Reading a minibinder's interface with an ECF sigma factor, swap by swap

The target is a sequence from a Streptomycetaceae RNA polymerase sigma-70 factor of the ECF subfamily: METSTTGDRIPAEAVQILEALLNSDEPVHRALLAQIPHLRVTGRCTCSCASIDFGLDRSLVPAAAPSGNPVAEATVVDADGEPVGGVLVFAYDGYLSNLEVYAWGDDQISHLPSPDRLH

The starting binder is a helical miniprotein of 65 residues: SIKKRIKKLANRLIRTVNITLEEFIRTLESIFKSMKDFGYGIDSEDFKEFLKELIDEYLEYRAQQ

This is the structural model for those sequences.
């Protein structure tokens, strides 16, 4: 009864990242793209990193076919074009599950990168 | 060092992501290849030994769960 209002809508920055990484002709990616409007934040990293856990009402949108994880990934570059980390997208049971943001060095990436910084 | 960078990610994946062993290995190998492509590579034999250490950490953590 309360499932349609659990969690906040995902940040616009997360939508932009997911759309950039899942923008392909693969049927799995197309199915996952359709899930994005239904995603809610259900958790965050306890370590101050930018990673986000997703939830959604699975009755509103079909599952993607199985494809293994991560379903998408990219390298994060800084303003100078230097690689500083990466992003990974995971799905379970055919539904988007989490966006992981990690750093290559000791410093964490504490903000979602712009899609322009994804290579 | 390169190993420090990969180890930080591995610890995050082990503890914060519901990742299978197969996915864990594939993810680390993919990241290693990406780092090599950007000039951050390490020796392939050294990476294999390091990966075995990370697999042991994965298995040890999962045994505690």
């Amino acid at each position: 009864m309360e499932t349609s209002t659990t969690g906040d809508r995902i940040p616009a920055e997360a939508v932009q990242i997911l759309e950039a990484l899942l923008n392909s002709d693969e049927p799995v990616h197309r199915a996952l793209l359709a899930q994005i409007p239904h995603l809610r934040v259900t958790g965050r990293c306890t370590c101050s990193c930018a990673s986000i856990d997703f939830g959604l009402d699975r009755s509103l949108v079909p599952a993607a076919a199985p494809s293994g994880n991560p379903v998408a990934e990219a390298t994060v570059v800084d303003a100078d074009g230097e690689p500083v980390g990466g992003v990974l997208v995971f799905a379970y049971d055919g539904y988007l599950s989490n966006l992981e943001v990690y750093a290559w060095g000791d410093d964490q990436i504490s903000h979602l990168p712009s899609p322009d910084r994804l290579h | 060092s390169i190993k420090k960078r990969i180890k930080k990610l591995a610890n995050r994946l082990i503890r914060t992501v519901n990742i299978t062993l197969e996915e864990f290995i594939r993810t680390l190998e993919s990241i290693f290849k990406s780092m090599k492509d950007f000039g951050y590579g390490i020796d392939s034999e050294d990476f294999k030994e390091f990966l075995k250490e990370l697999i042991d950490e994965y298995l040890e953590y999962r045994a505690q769960q």

The site is a stretch of target strands bearing Leu88, Phe90, Tyr92, Glu100 and Tyr102, bordered by loops that include Asn69 and Trp104. The binder meets it with its first two helices and the adjoining loops. Every structure and outcome here comes from computation, not from measurement. Swaps are always in the binder, and each mutant is built on the running best and compared with it.

We begin with Leu13→Phe, in the first helix, where the leucine rests against the target's Phe90. This swap lowers the predicted affinity, and the starting design stays. The mutant has no reliable pose to inspect, but a rigid ring may be too bulky here.

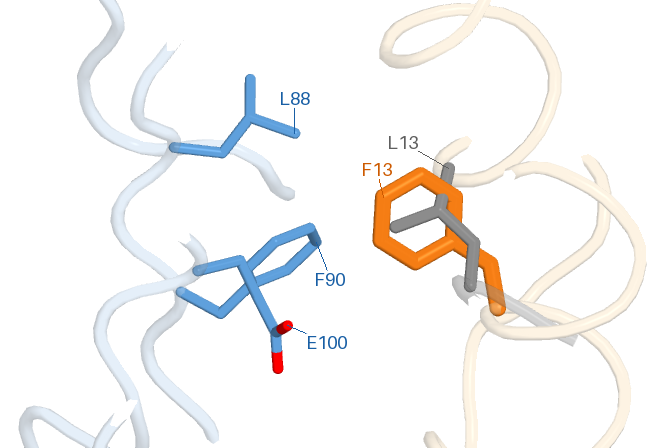
Leu13→Phe beside the target's Leu88, Phe90 and Glu100, with the old side chain gray, the new one orange and target residues blue. Here and below, any dashes link polar atoms that lie close in one sampled model; a bond that most other predictions lack is treated as absent in the text.

Next comes Arg5→Met/Arg12→Gln/Leu13→Val/Val17→Lys. Arg12 forms a salt bridge with the target's Glu100, Leu13 lies on Phe90, and Arg5 and Val17 only graze the surface. Following these swaps, the modelled complex is about equally stable, so none is kept. Met5 reaches the target's Trp104, Gln12 hydrogen-bonds to the Val101 backbone, the Lys17 backbone bonds to Tyr92, and Val13 just brushes Leu88. Gains may be masking losses.

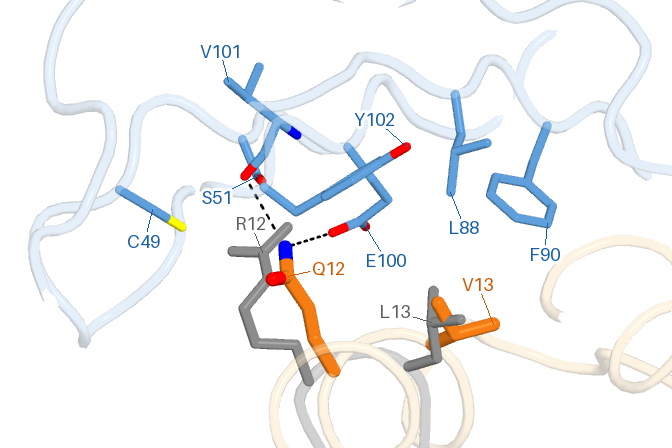
Arg12→Gln/Leu13→Val with the target's Leu88, Phe90, Glu100, Val101 and Tyr102.

Val17→Asn alters the loop after the first helix, where valine skims the target's Phe90, Tyr92, Asn98 and Glu100. With it introduced, predicted affinity rises, and this becomes the running best. Asn17 settles against Tyr92. A small polar group plausibly suits this partly polar patch better than a branched hydrocarbon.

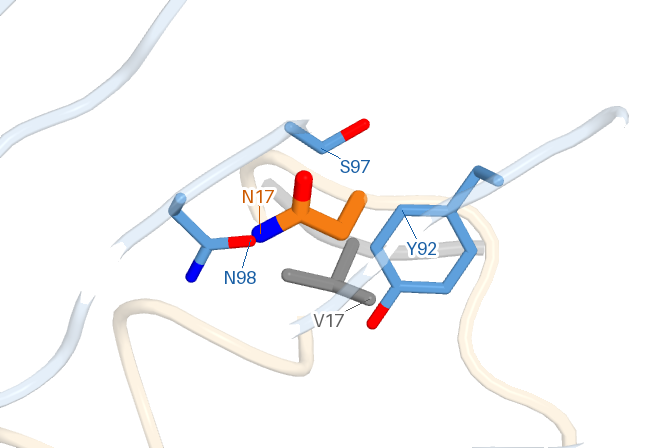
Val17→Asn near the target's Tyr92, Ser97 and Asn98, with the old binder laid onto the new pose.

In the current pose, binder Arg5 hydrogen-bonds to the backbone of the target's Gly105 and Asp106 and leans on Asp106 and Gln108. If Arg5→Leu is introduced, binding is expected to stay about the same, so the arginine remains. Leucine lies against Ala103, Asp106 and Gln108, perhaps making up in packing for the lost bonds.

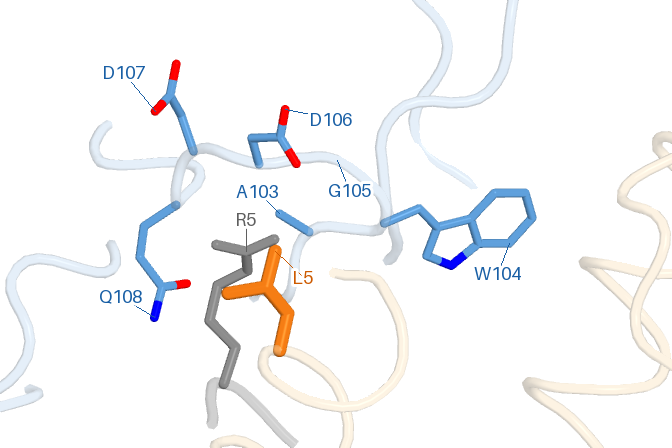
Arg5→Leu against the target segment from Ala103 to Gln108.

Arg26→Gln, in the second helix, replaces a hydrogen-bond donor to the backbone of the target's Asn69. The swap leaves predicted affinity steady and is set aside. Gln26 hardly reaches Asn69, which suggests the original bond is worth little.

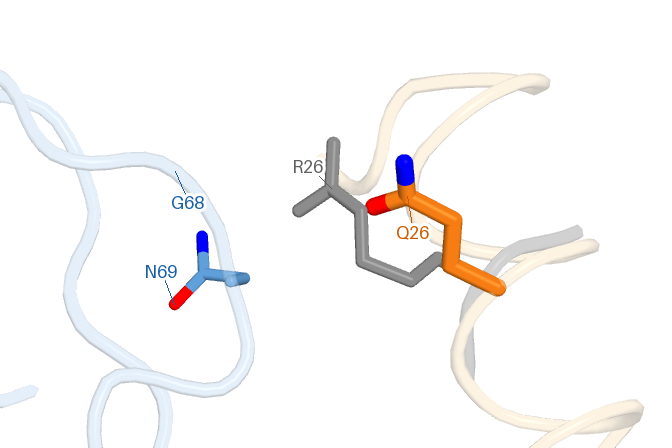
Arg26→Gln near the target's Gly68 and Asn69.

Binder Tyr40, just past the second helix, rests on the target's Trp104. Following Tyr40→Lys, the computed complex is about as stable, and the running best stands. Lysine also lies on Trp104, where its long hydrocarbon stem can probably stand in for a ring.

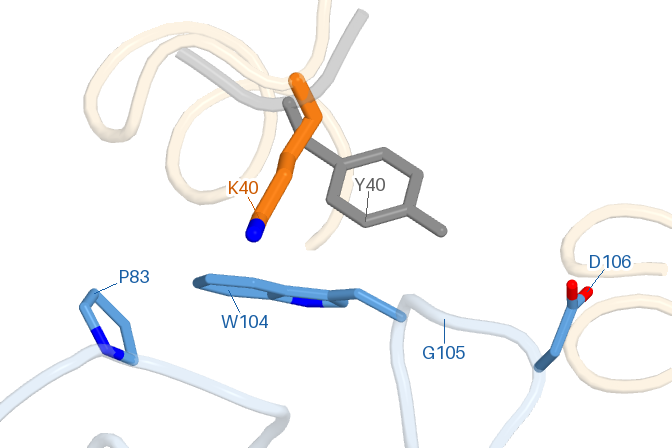
Tyr40→Lys with the target's Pro83, Trp104, Gly105 and Asp106.

Leu13→Glu/Ile31→Val/Phe38→Met/Tyr40→Ala changes residues that cover, respectively, the target's Phe90, its Tyr102, its Thr75, Pro83 and Trp104, and Trp104 again. With these introduced, predicted affinity falls sharply, and the mutant is dropped. No trustworthy pose emerges. Putting a charge against Phe90 while trimming other nonpolar contacts is a plausible cause, though no single swap can be blamed.

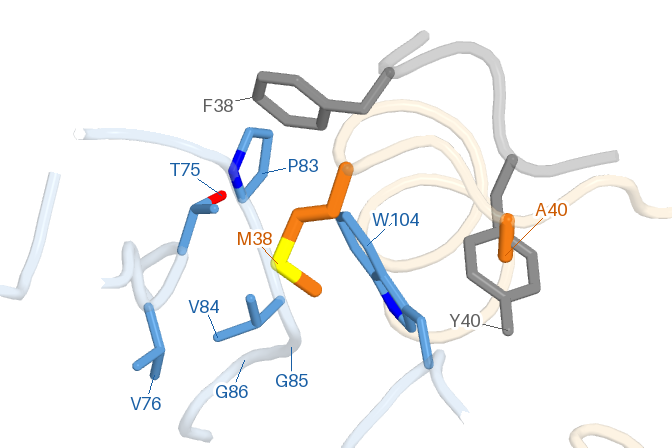
Phe38→Met/Tyr40→Ala near the target's Thr75, Pro83 and Trp104, with the mutant laid onto the earlier design's pose.

In Ile2→Met/Arg5→Gln/Ile19→Leu/Glu23→Leu, the outgoing residues touch the target's Trp104, the Gly105 to Gln108 loop, Phe90 and Tyr92, and Asn69, in that order. If these swaps are made, expected binding is little changed, and they are not kept. Met2 and Leu19 make only faint contact, Leu23 touches Asn69 without glutamate's hydrogen bonds, and Gln5 meets Ala103 and bonds to the Gly105 backbone. New contacts from binder Ser1, Ile6 and Lys8 may offset the losses.

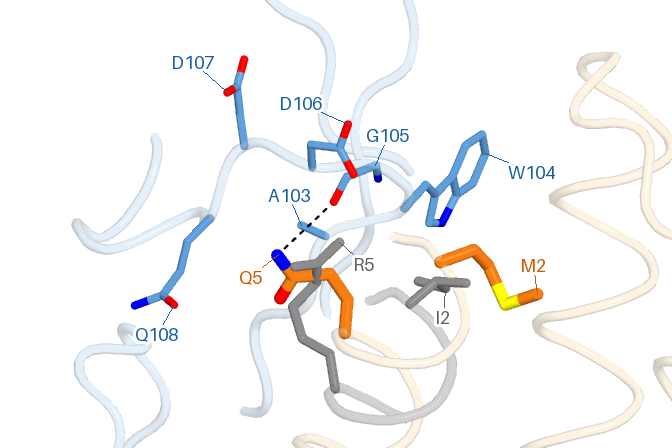
Arg5→Gln/Ile2→Met along the target segment from Ala103 to Gln108.

Arg12→Tyr replaces an arginine now salt-bridged to the target's Asp53 and Glu100. The swap reduces predicted affinity, so Arg12 stays. Tyrosine hydrogen-bonds to Asp53 and lies on Glu100, but cannot balance their charge. That is the likely cost, and the earlier Gln12 mutant may have offset it through its other contacts.

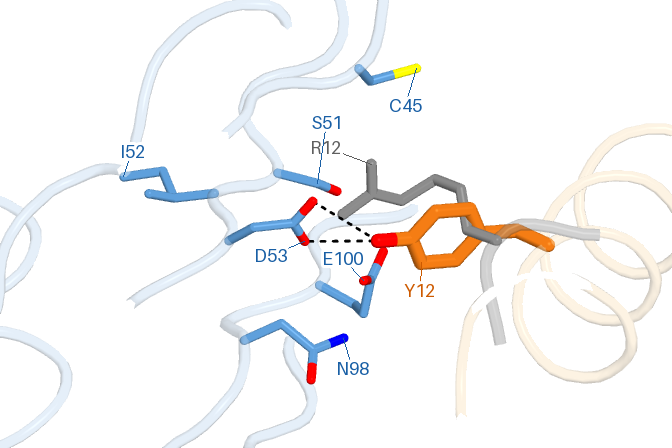
Arg12→Tyr among the target's Cys45, Ser51, Asp53 and Glu100.

Arg26→Glu reverses the charge of the residue that bonds to the target's Asn69 backbone. Following the swap, modelled stability is about the same, and the arginine is retained. Like glutamine, glutamate scarcely meets Asn69, so charge here seems unimportant.

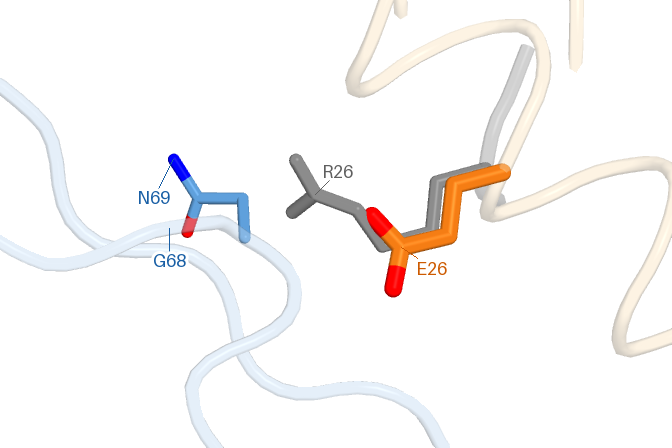
Arg26→Glu near the target's Gly68 and Asn69.

Arg5→Asn shortens the side chain that bonds to the target's Gly105 and Asp106 backbone. With it introduced, predicted affinity climbs, giving a new running best. Asn5 sits on Ala103 and hydrogen-bonds to Gln108 and the backbone of Gly105 and Asp107. Binder Ser1 also bonds to Asp106, and Ile6 reaches Tyr102. A short amide may fit this loop more snugly than the longer residues or nonpolar leucine.

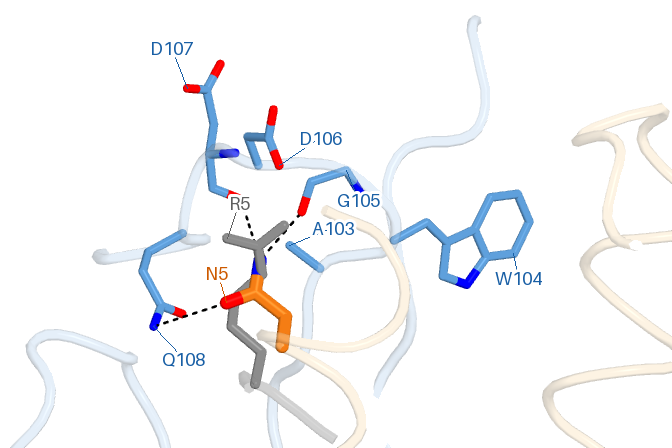
Arg5→Asn against the target segment from Ala103 to Gln108.

Binder Leu9 nestles among the target's Leu88, Glu100 and Tyr102. If Leu9→Ile is introduced, binding is predicted to weaken, so the swap is discarded. Isoleucine keeps Glu100 and Tyr102 but loses Leu88. Branching next to the backbone probably leaves it the wrong shape to reach that far.

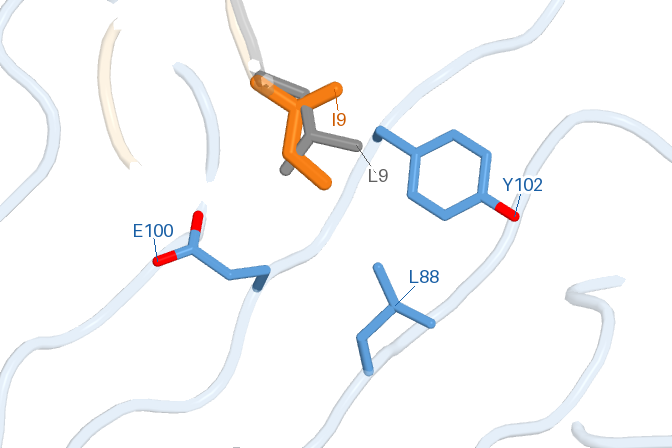
Leu9→Ile with the target's Leu88, Glu100 and Tyr102.

Asn17→Ser replaces a residue that touches the target's Tyr92 and, in this pose, hydrogen-bonds to Asn98. Predicted affinity holds steady through this swap, and Asn17 stays. Serine both touches and bonds to Tyr92, consistent with a small polar residue being enough.

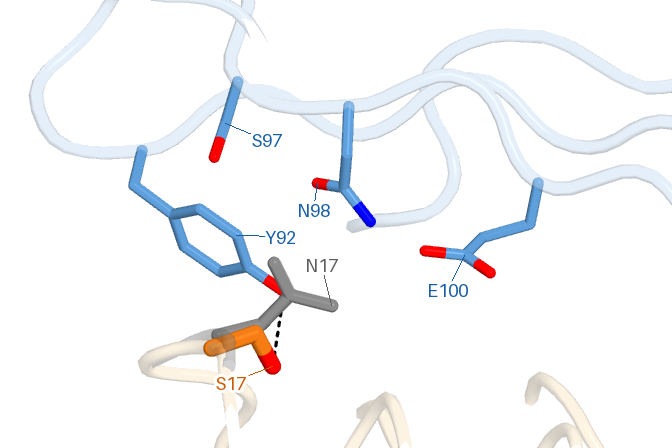
Asn17→Ser near the target's Tyr92, Ser97, Asn98 and Glu100.

Binder Glu23 hydrogen-bonds to the side chain and backbone of the target's Asn69. Following Glu23→Asp, the complex is predicted to be similarly stable, and the running best is unchanged. Aspartate preserves those bonds and adds contact with Gly68, so the shorter reach appears sufficient.

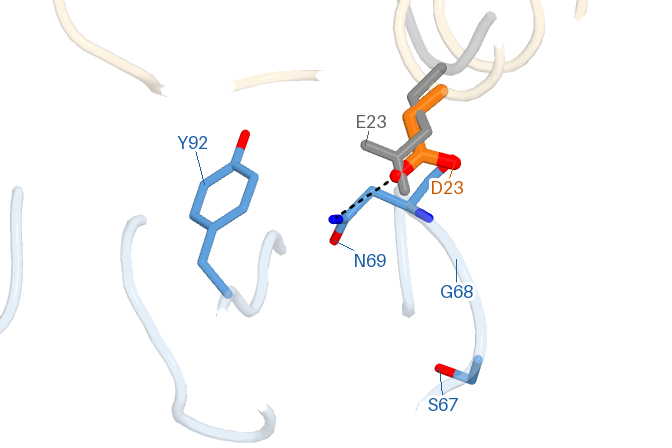
Glu23→Asp beside the target's Ser67, Gly68, Asn69 and Tyr92.

Asn18→Arg lengthens a loop residue that rests on the target's Tyr92. With it introduced, computed affinity rises, and the mutant takes over as the running best. Arg18 keeps Tyr92 and forms a salt bridge with Asp93. That attraction apparently outweighs repulsion from the target's nearby Arg58.

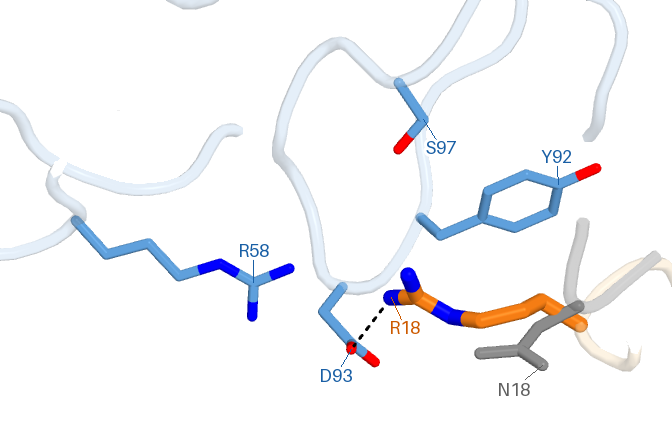
Asn18→Arg with the target's Arg58, Tyr92 and Asp93.

Now consider Ser1→Asn/Leu9→Met/Phe38→Glu/Phe50→Leu. The Ser1 backbone bonds to the target's Asp106, Leu9 touches Leu88, Glu100 and Tyr102, Phe38 covers Pro83 and Trp104, and Phe50, in the third helix, has no lasting target contact. If these swaps are introduced, binding is expected to improve, and all are carried forward. Each new residue has the same partners as the old, while binder Lys4 and Asn5 gain bonds to the Asp106 backbone. These contacts do not reveal which swap helps.

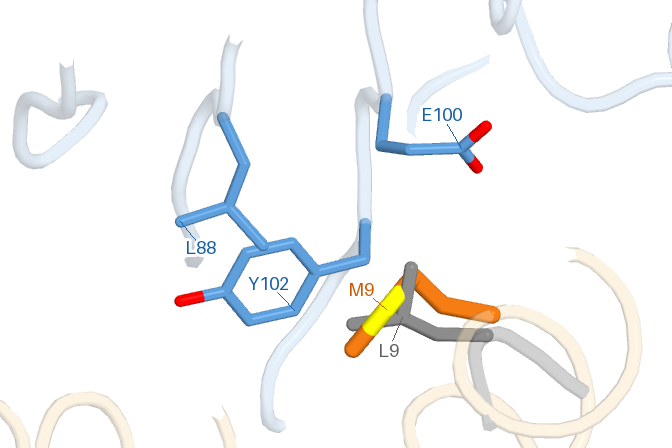
Leu9→Met with the target's Leu88, Glu100 and Tyr102.

Ile2→Phe enlarges a residue that now only brushes the target's Trp104 and Asp106. The swap leaves predicted affinity about level and is not adopted. The ring likewise only grazes Trp104, so the extra bulk seems to go unused.

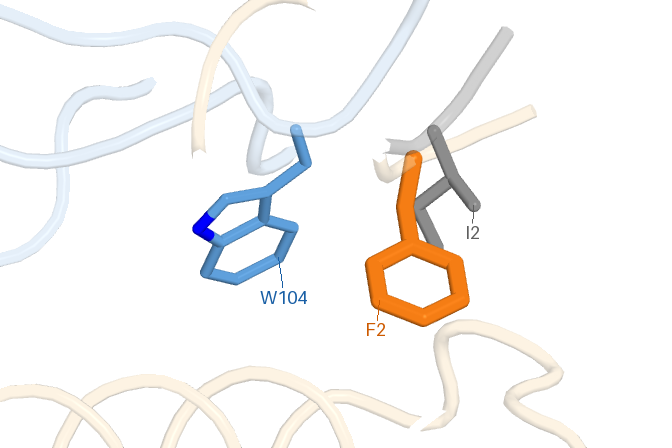
Ile2→Phe near the target's Trp104.

Ile19→Arg/Glu23→Tyr/Ser30→Gly/Glu38→Asp replaces, in order, packing on the target's Phe90 and Tyr92, hydrogen bonds to Asn69, a hydrogen bond to Glu73, and contact with Pro83 and Trp104. Following these swaps, the modelled complex is far less stable, and they are rejected. There is no dependable pose. Arginine may sit poorly on the aromatic patch and glycine may loosen the helix, but neither is tested alone.

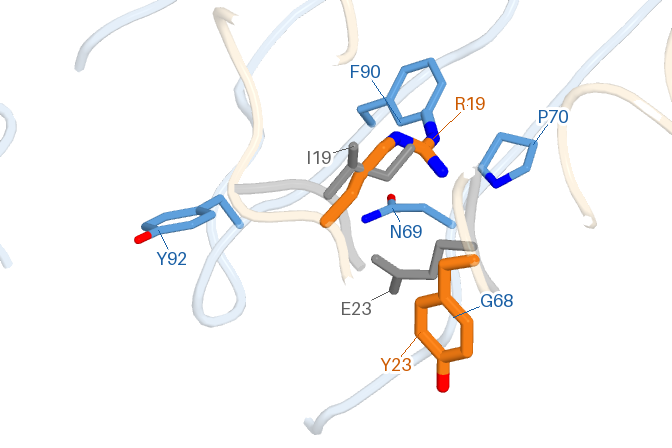
Glu23→Tyr/Ile19→Arg near the target's Asn69, Pro70, Phe90 and Tyr92.

In Asn5→Tyr/Arg18→Val/Glu23→Ser/Met35→Lys, the old residues engage the target's Ala103 to Asp106 segment, Tyr92 and Asp93, Asn69, and Trp104, respectively. With these introduced, predicted affinity drops steeply, and the running best stands. The pose is too uncertain to read. Losing both Asn5 and Arg18, each favorable earlier, may contribute, as may a charge at position 35.

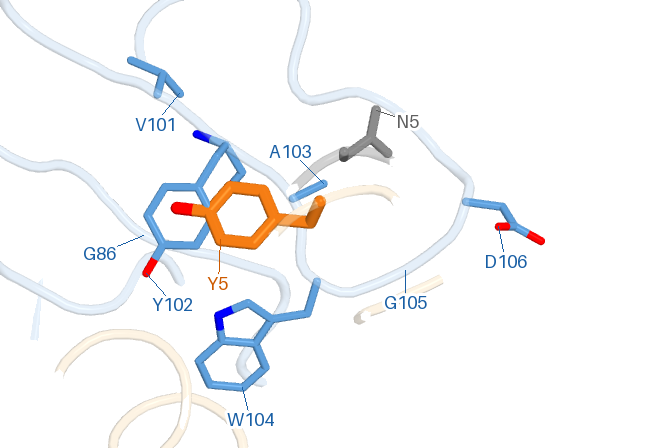
Asn5→Tyr near the target's Tyr102 to Asp106, with the mutant laid onto the earlier design's pose.

The best design overall carries Ser1→Asn/Arg5→Asn/Leu9→Met/Val17→Asn/Asn18→Arg/Phe38→Glu/Phe50→Leu. It has a confidently modelled interface and is predicted to bind far better than the start: NIKKNIKKMANRLIRTNRITLEEFIRTLESIFKSMKDEGYGIDSEDFKELLKELIDEYLEYRAQQ

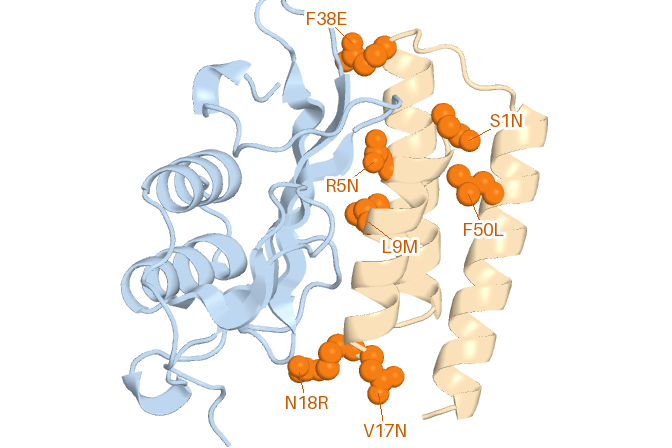
The whole final complex, with the target pale blue, the binder pale orange and side chains that differ from the start as orange spheres.

The predictions favor a nonpolar center ringed by well-placed polar groups. Binder position 9 does well with leucine or methionine reaching the target's Leu88, and position 13 with leucine on Phe90. Binder Ile19, Ile31 and Met35 cover the target's aromatic residues, though none is tested alone. Around them, the favored choices are Arg12 for the target's Asp53 and Glu100, Arg18 for Asp93, Asn5 for the backbone near Gly105, and asparagine or serine at 17, beside Tyr92.

Binder positions 2, 26 and 40 tolerate the swaps tried, and 23 accepts either acid. The predictions argue against isoleucine at 9, an aromatic ring at 12 or 13 and, less certainly because those swaps come in groups, new charges at 13, 19 or 35.